# Shaping a minibinder for a bacterial DUF493 protein

The binder covers a patch of strands on its target, a bacterial DUF493 domain-containing protein, along with part of a helix and several loops. This surface mixes nonpolar and aromatic side chains with positively charged lysines.

Target sequence: MNIDPFPKPFSCKEKPSIQYPCSWTYKVIGLNENALRQAIKTVTGDRNLLITRSHTSSGGKYCSLNVELVVEDDETRLKFYQHLKNHAAVKVVM

Starting binder, a helical design of 89 residues: SSKKIERILDNLYEAHRYMKRGGGSEFSNFVDKIVKDLGEEKVIDAMFKANGGKALSYTTQLKTILKMIDVSKLSPENKIQYDVVKKLL

Folding the sequences together gives this model.
């Protein structure tokens, strides 16, 4: 019962923090690609973005976009996450 | 299959680790592997059903995936993995 079936936690082997400024990627999923693009623009404003379709996006029911941009600190990164998550067009943010 | 379930549980464990670091591409990459194993439409449908009009938190996304695993058919090894992941989430 005492053998962990996973590798031991890697917290001591991970880098201890994110080094800013850095490029960060959000994956956003929803029902309408144009609505997702408008949501991204609303949330990020005038920022330079790279938006690409995800390889996991099917031609079927859902649209998936990767949104890449430079973030300056934890506050900015988390704020974009929260604003994307709370936007009506966005059903999942990863 | 037992190997697929092992892979899903490994990826859930890793996604949880990167969730604790605030998400990002590492988190979404591990979830993408799970989505590939379980089926994208099936996973996202489950997340929509759990979404009362709001996008799910990272924790609730991982809990939703975990619920998609049929516990009654797990091998003893997979059950041990499952229980570890369930306790973490």
């Amino acid at each position: 019962m005492n053998i962990d079936p996973f590798p031991k936690p890697f917290s001591c082997k991970e880098k201890p923090s994110i080094q800013y400024p850095c490029s960060w990627t959000y994956k956003v999923i929803g029902l309408n690609e144009n609505a997702l693009r408008q949501a991204i623009k609303t949330v990020t404003g005038d920022r330079n973005l790279l938006i690409t379709r995800s390889h996991t996006s099917s031609g079927g029911k859902y649209c998936s976009l990767n949104v890449e941009l430079v973030v300056e600190d934890d506050e900015t990164r988390l704020k974009f996450y929260q604003h994307l998550k709370n936007h009506a067009a966005v059903k999942v943010v990863m | 299959s037992s190997k697929k379930i092992e892979r899903i549980l490994d990826n859930l464990y890793e996604a949880h680790r990167y969730m604790k670091r605030g998400g990002g591409s590492e988190f979404s990459n591990f979830v993408d592997k799970i989505v590939k194993d379980l089926g994208e439409e099936k996973v996202i449908d489950a997340m929509f059903k759990a979404n009362g009009g709001k996008a799910l938190s990272y924790t609730t996304q991982l809990k939703t995936i975990l619920k998609m695993i049929d516990v009654s058919k797990l091998s003893p090894e997979n059950k041990i993995q499952y229980d570890v992941v369930k306790k973490l989430l």

All structures and binding outcomes here come from building and evaluating computer models, not from measurement. Each variant is made from the running best, initially the starting binder, and compared with it. Mutations carry forward only where stated.

## 1. D45L

Binder Asp45, in helix 3, forms a salt bridge with target Lys61 and lies against target Tyr62, hydrogen-bonding to it. How does leucine fare here?

Result: D45L is predicted to diminish binding sharply, and the binder can no longer be placed reliably. Leucine is similar in size but can make neither polar interaction, which probably explains the loss.

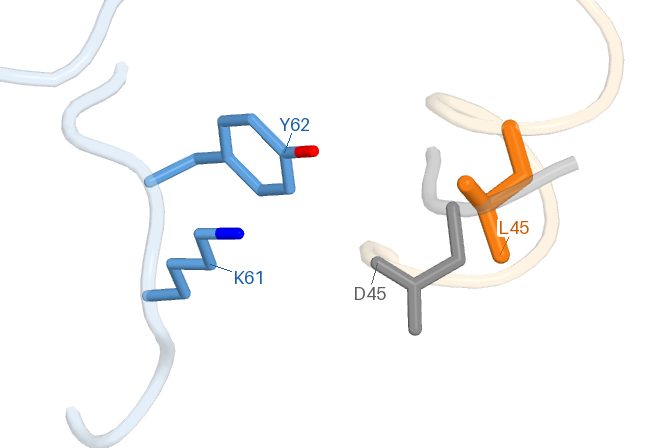
D45L beside target Lys61 and Tyr62, with the old side chain gray, the new one orange and target residues blue. These views use one predicted model apiece and draw its polar contacts as dashes; a bond that most other predictions lack is treated as absent in the text.

## 2. Y13F + G24L

Binder Tyr13, in helix 1, rests against target Phe6, while loop residue Gly24 grazes target Trp24 and Thr25. What happens with phenylalanine and leucine in their places?

Result: The pair comes out far behind in the prediction, with no dependable binding arrangement. Either the missing hydroxyl or a less flexible loop could be responsible.

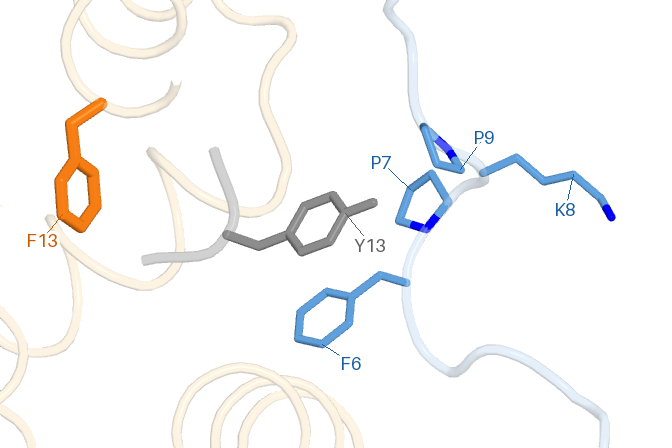
Y13F overlaid on the earlier pose, near target Phe6, Pro7, Lys8 and Pro9.

## 3. Y13G + G23E

What if binder Tyr13, the partner of target Phe6, becomes glycine, while loop residue Gly23, which brushes target Trp24, becomes glutamate?

Result: This variant is expected to be a much weaker binder, and its placement is uncertain. Glycine removes the ring and may destabilize helix 1, though the glutamate could also contribute.

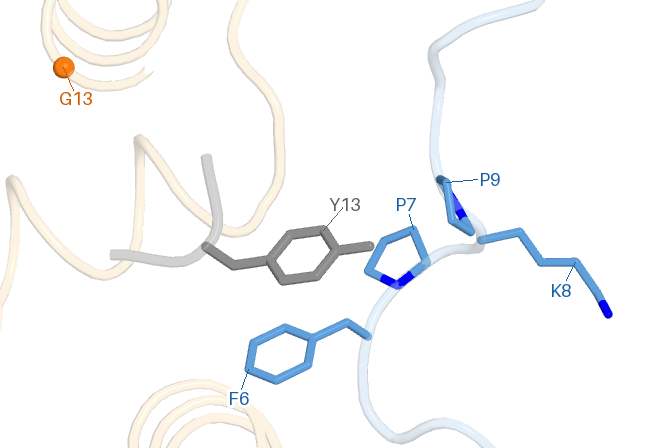
Y13G superimposed on the earlier pose, with target residues Phe6 through Pro9.

## 4. F27D

Binder Phe27, in helix 2, presses against target Met94. What does aspartate do in its place?

Result: The variant is predicted to bind more weakly. Asp27 finds no lasting partner and the binder shifts, separating its Arg17 from target Phe10 and its Ser28 from target Met94. The backbone hydrogen bond from binder Gly22 to target Arg77 also goes. A charged group probably suits the nonpolar methionine poorly.

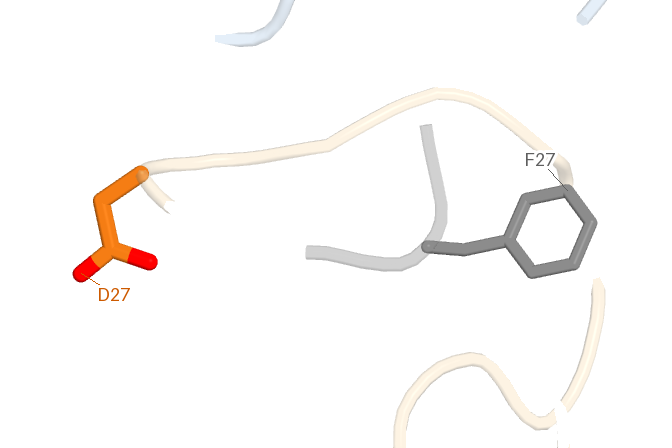
F27D, with the old binder laid onto the new pose and no target residue near enough to draw.

## 5. F27I + E41N

Binder Phe27 touches target Met94, and Glu41, in helix 3, lies against target Lys61. How do isoleucine and asparagine compare?

Result: A large drop in binding is predicted, leaving no trustworthy model of the complex. Isoleucine may fit less well than the ring, or the negative charge near the lysine may be missed.

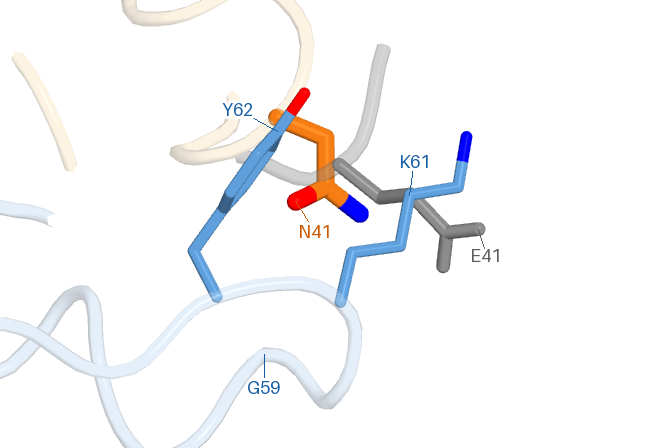
E41N with target Gly59, Lys61 and Tyr62.

## 6. Y13F

With binder Tyr13 resting on target Phe6, what is the effect of changing it to phenylalanine alone?

Result: Y13F comes out far behind in the prediction and has no reliable pose. Removing the hydroxyl is therefore enough to produce a loss like that of variant 2. The contacts do not explain why, since they show no hydrogen bond from Tyr13 to the target.

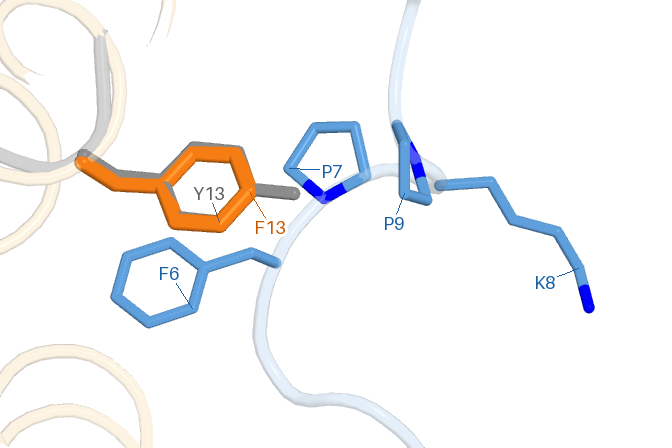
Y13F placed on the earlier pose, alongside target Phe6, Pro7, Lys8 and Pro9.

## 7. D45W

Binder Asp45 makes polar links to target Lys61 and Tyr62. What follows when it becomes tryptophan?

Result: D45W is predicted to bind far more weakly, with its position unresolved. As with leucine, the likely cause is losing a compact carboxylate that serves both partners. The extra bulk may also crowd the site.

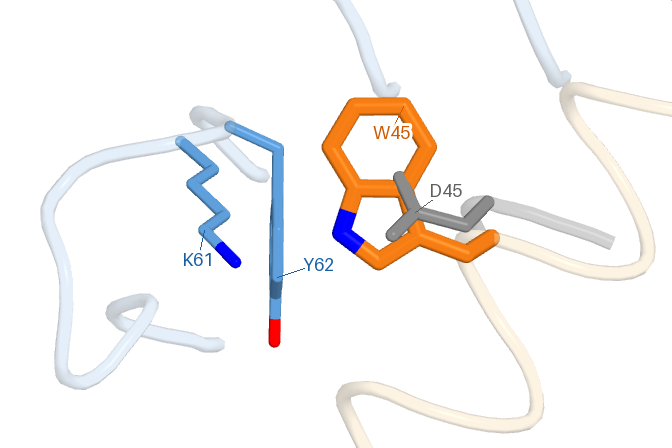
D45W next to target Lys61 and Tyr62.

## 8. Y13R + D32I

Binder Tyr13 contacts target Phe6, while Asp32, in helix 2, forms a salt bridge with target Lys27 and touches target Thr56. How do arginine at 13 and isoleucine at 32 perform?

Result: Together they are predicted to diminish binding greatly, and no convincing complex emerges. An aromatic contact and a charge pair are removed at once, so neither can be singled out.

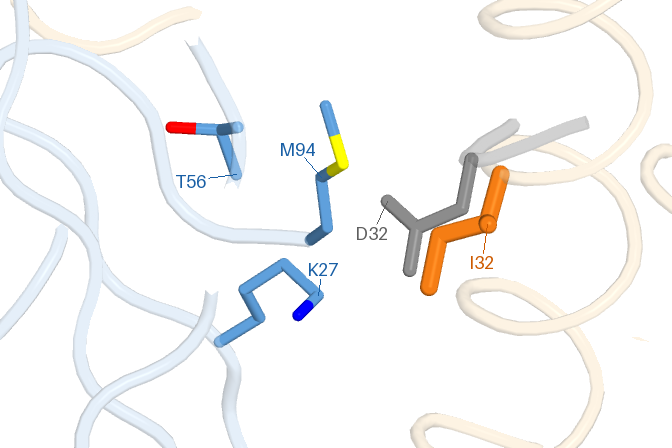
D32I among target Lys27, Thr56 and Met94.

## 9. G23Y + G24W

Binder Gly23 and Gly24 both skim target Trp24, and Gly24 also brushes target Thr25. What happens when this loop carries tyrosine and tryptophan?

Result: A much weaker binder is expected, with no clear docking position. The loop may need glycine's backbone freedom, or it may lack room for two large rings.

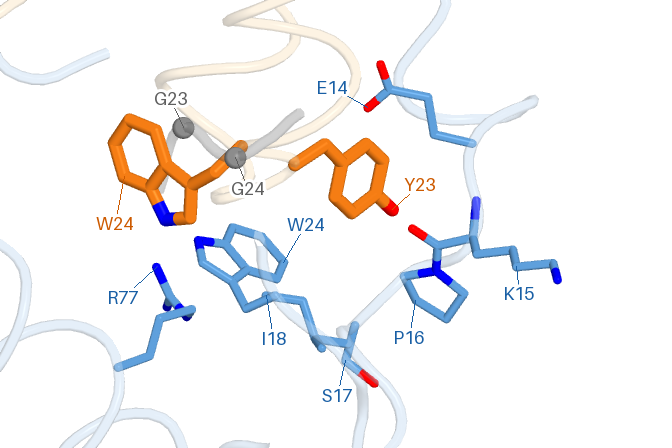
G23Y + G24W overlaid on the earlier pose, near target residues including Pro16, Ile18, Trp24 and Arg77.

## 10. F48I

Binder Phe48, in helix 3, leans on target Lys91. How does isoleucine fare there?

Result: F48I is predicted to boost binding greatly and becomes the running best. Ile48 keeps the Lys91 contact and also reaches target Tyr62. The smaller, branched side chain probably fits between them better than a flat ring.

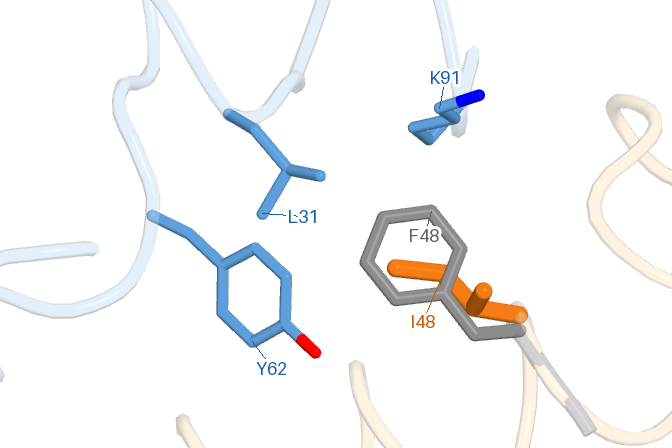
F48I with target Leu31, Tyr62 and Lys91.

## 11. D32I + E41D

Binder Asp32 pairs with target Lys27, and Glu41 touches target Lys61. What do isoleucine at 32 and aspartate at 41 bring?

Result: The prediction puts this variant far behind, without a dependable pose. Both variants containing D32I fare badly, which suggests that the salt bridge matters. However, D32I is never tested alone, and shortening Glu41 could also hurt.

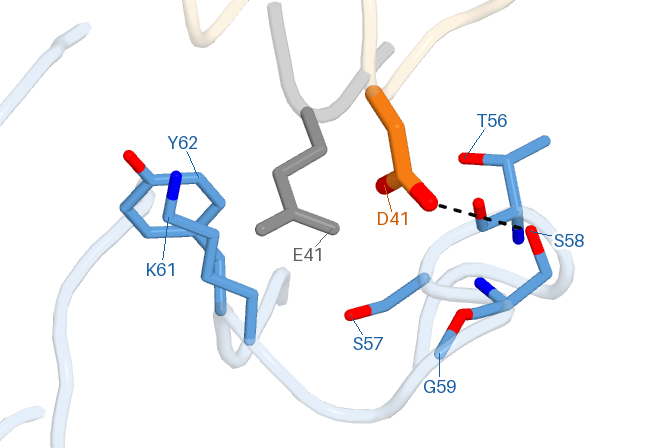
E41D near target Thr56 through Gly59, Lys61 and Tyr62.

## 12. V84I

Binder Val84, in helix 5, sits against target Pro5 and Phe6. What difference does the slightly larger isoleucine make?

Result: Predicted binding is about the same, so the running best stands. Ile84 has no persistent target contact, and binder Tyr13 and Val85 lose touch with target Phe6. This edge of the interface appears to tolerate some rearrangement.

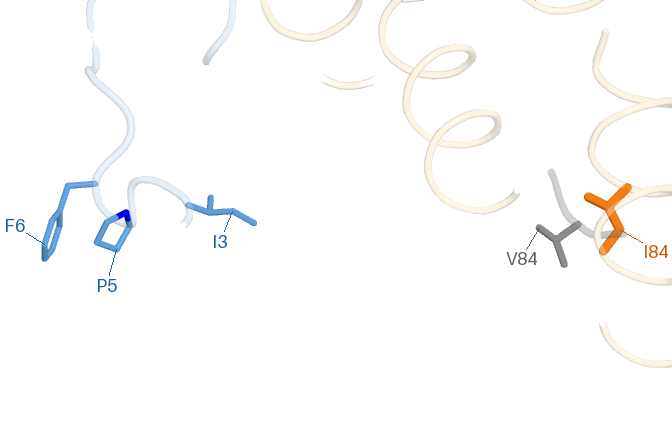
V84I beside target Ile3, Pro5 and Phe6.

## 13. V35M

Binder Val35, in helix 2, makes no consistent contact with the target. What happens with methionine?

Result: V35M is predicted to bind more tightly and is carried forward with F48I. Met35 reaches target Met94, although binder Tyr13, Arg21 and Val84 lose contact with target Phe6, Trp24 and Pro5, respectively. The longer side chain plausibly adds enough nonpolar packing to outweigh those losses.

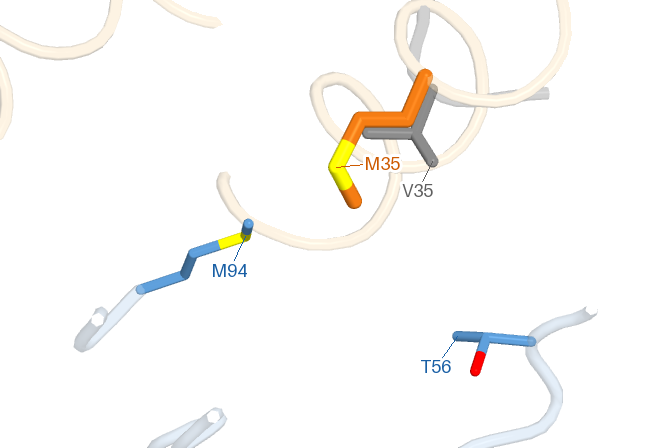
V35M with target Thr56 and Met94.

## 14. I48F

Binder Ile48 touches target Tyr62 and Lys91. With Met35 now in the binder, how does a return to phenylalanine compare?

Result: The reversal is expected to be a weaker binder, so Ile48 stays. Phe48 contacts only Lys91, supporting the idea that isoleucine's advantage comes from reaching Tyr62.

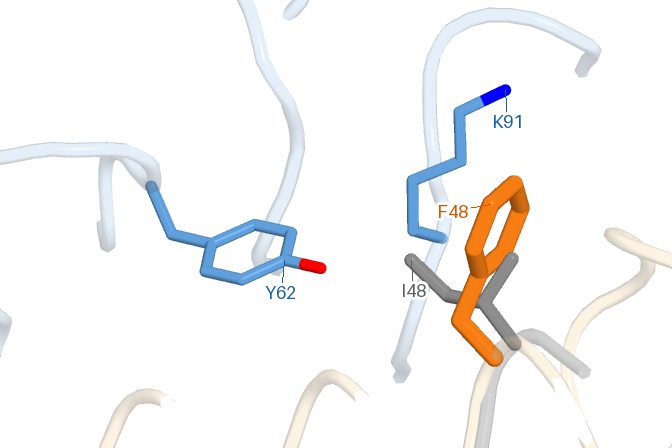
I48F beside target Tyr62 and Lys91.

## 15. Y58H + Q81K

Binder Tyr58, in helix 4, lies against target Tyr81 and Met94, while binder Gln81, in helix 5, has no regular partner in the running best. What do histidine and lysine do at these positions?

Result: The pair comes out ahead in the prediction and becomes the running best. His58 keeps both contacts, and Lys81 meets target Pro5 and Phe6. Binder Tyr13 regains target Phe6, while binder Arg21 trades packing against target Pro16 for a hydrogen bond to its backbone and a contact with target Ile18. Binder Gly22 loses its backbone hydrogen bond to target Arg77.

Lysine's long hydrocarbon stem may help cover Pro5 and Phe6, but neither mutation can be credited separately.

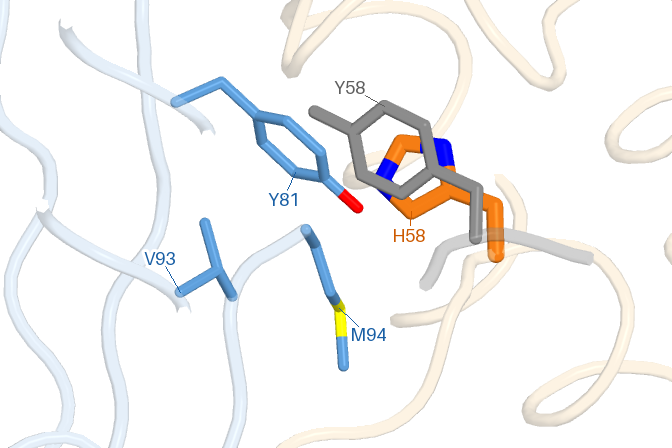
Y58H among target Tyr81, Val93 and Met94.

## 16. R21Y

Binder loop residue Arg21 hydrogen-bonds to the backbone of target Pro16, touches target Ile18 and Trp24, and makes a backbone hydrogen bond to target Arg77. How does tyrosine fare here?

Result: R21Y is predicted to diminish binding. Tyr21 merely rests on Pro16, and the backbone hydrogen bonds from binder Gly22 and Gly24 to target Trp24 and Thr25 disappear. Arginine probably helps position the whole loop.

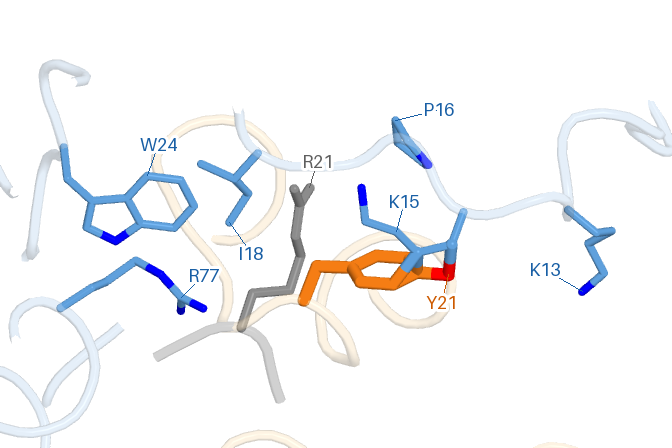
R21Y near target residues including Pro16, Ile18, Trp24 and Arg77.

## 17. L9M + I44V

Binder Leu9, in helix 1, only grazes target Phe6, while Ile44, in helix 3, nestles against target Ile29 and Tyr62. What is the effect of methionine at 9 and valine at 44?

Result: The prediction is essentially level, and neither mutation is kept. Both new residues retain the old contacts, suggesting that these conservative nonpolar swaps are tolerated together.

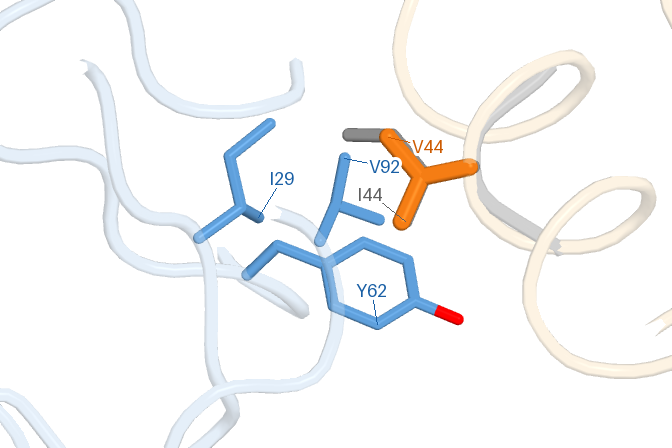
I44V with target Ile29, Tyr62 and Val92.

## The overall best

Variant 15, carrying V35M + F48I + Y58H + Q81K, is the best of the series. It is predicted to bind far more tightly than the starting binder, and its interface is modelled with confidence.

Final sequence: SSKKIERILDNLYEAHRYMKRGGGSEFSNFVDKIMKDLGEEKVIDAMIKANGGKALSHTTQLKTILKMIDVSKLSPENKIKYDVVKKLL

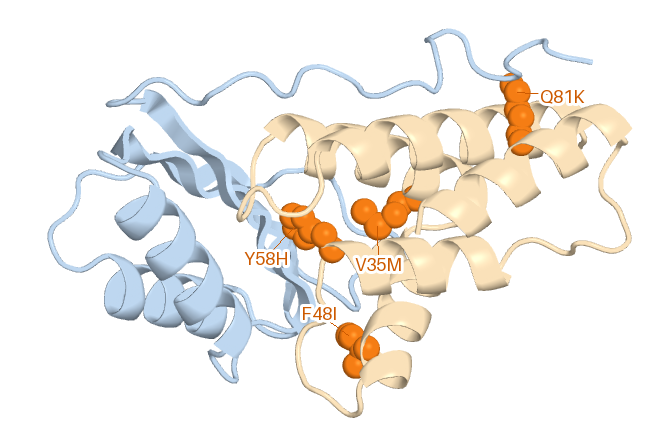
The final complex, with the target pale blue, the binder pale orange and the side chains changed from the start as orange spheres.

## What this target wants from a binder

The predictions favor well-fitted nonpolar side chains over the target's strands. Binder Phe27, Val31 and the long Met35 gather around target Met94, with His58 alongside. Branched Ile44 and Ile48 meet target Tyr62, and isoleucine is preferred to phenylalanine at 48.

They also favor acidic residues facing the target's lysines. The case is clearest for binder Asp45, which engages target Lys61 and Tyr62. Support for binder Asp32 and Glu41 comes only from paired mutations.

Elsewhere on the binder, the models favor keeping Tyr13 and Arg21, and adopting His58 and Lys81 together. They argue against nonpolar replacements at 45, aspartate at 27, removing the Tyr13 hydroxyl, and placing large rings at both Gly23 and Gly24.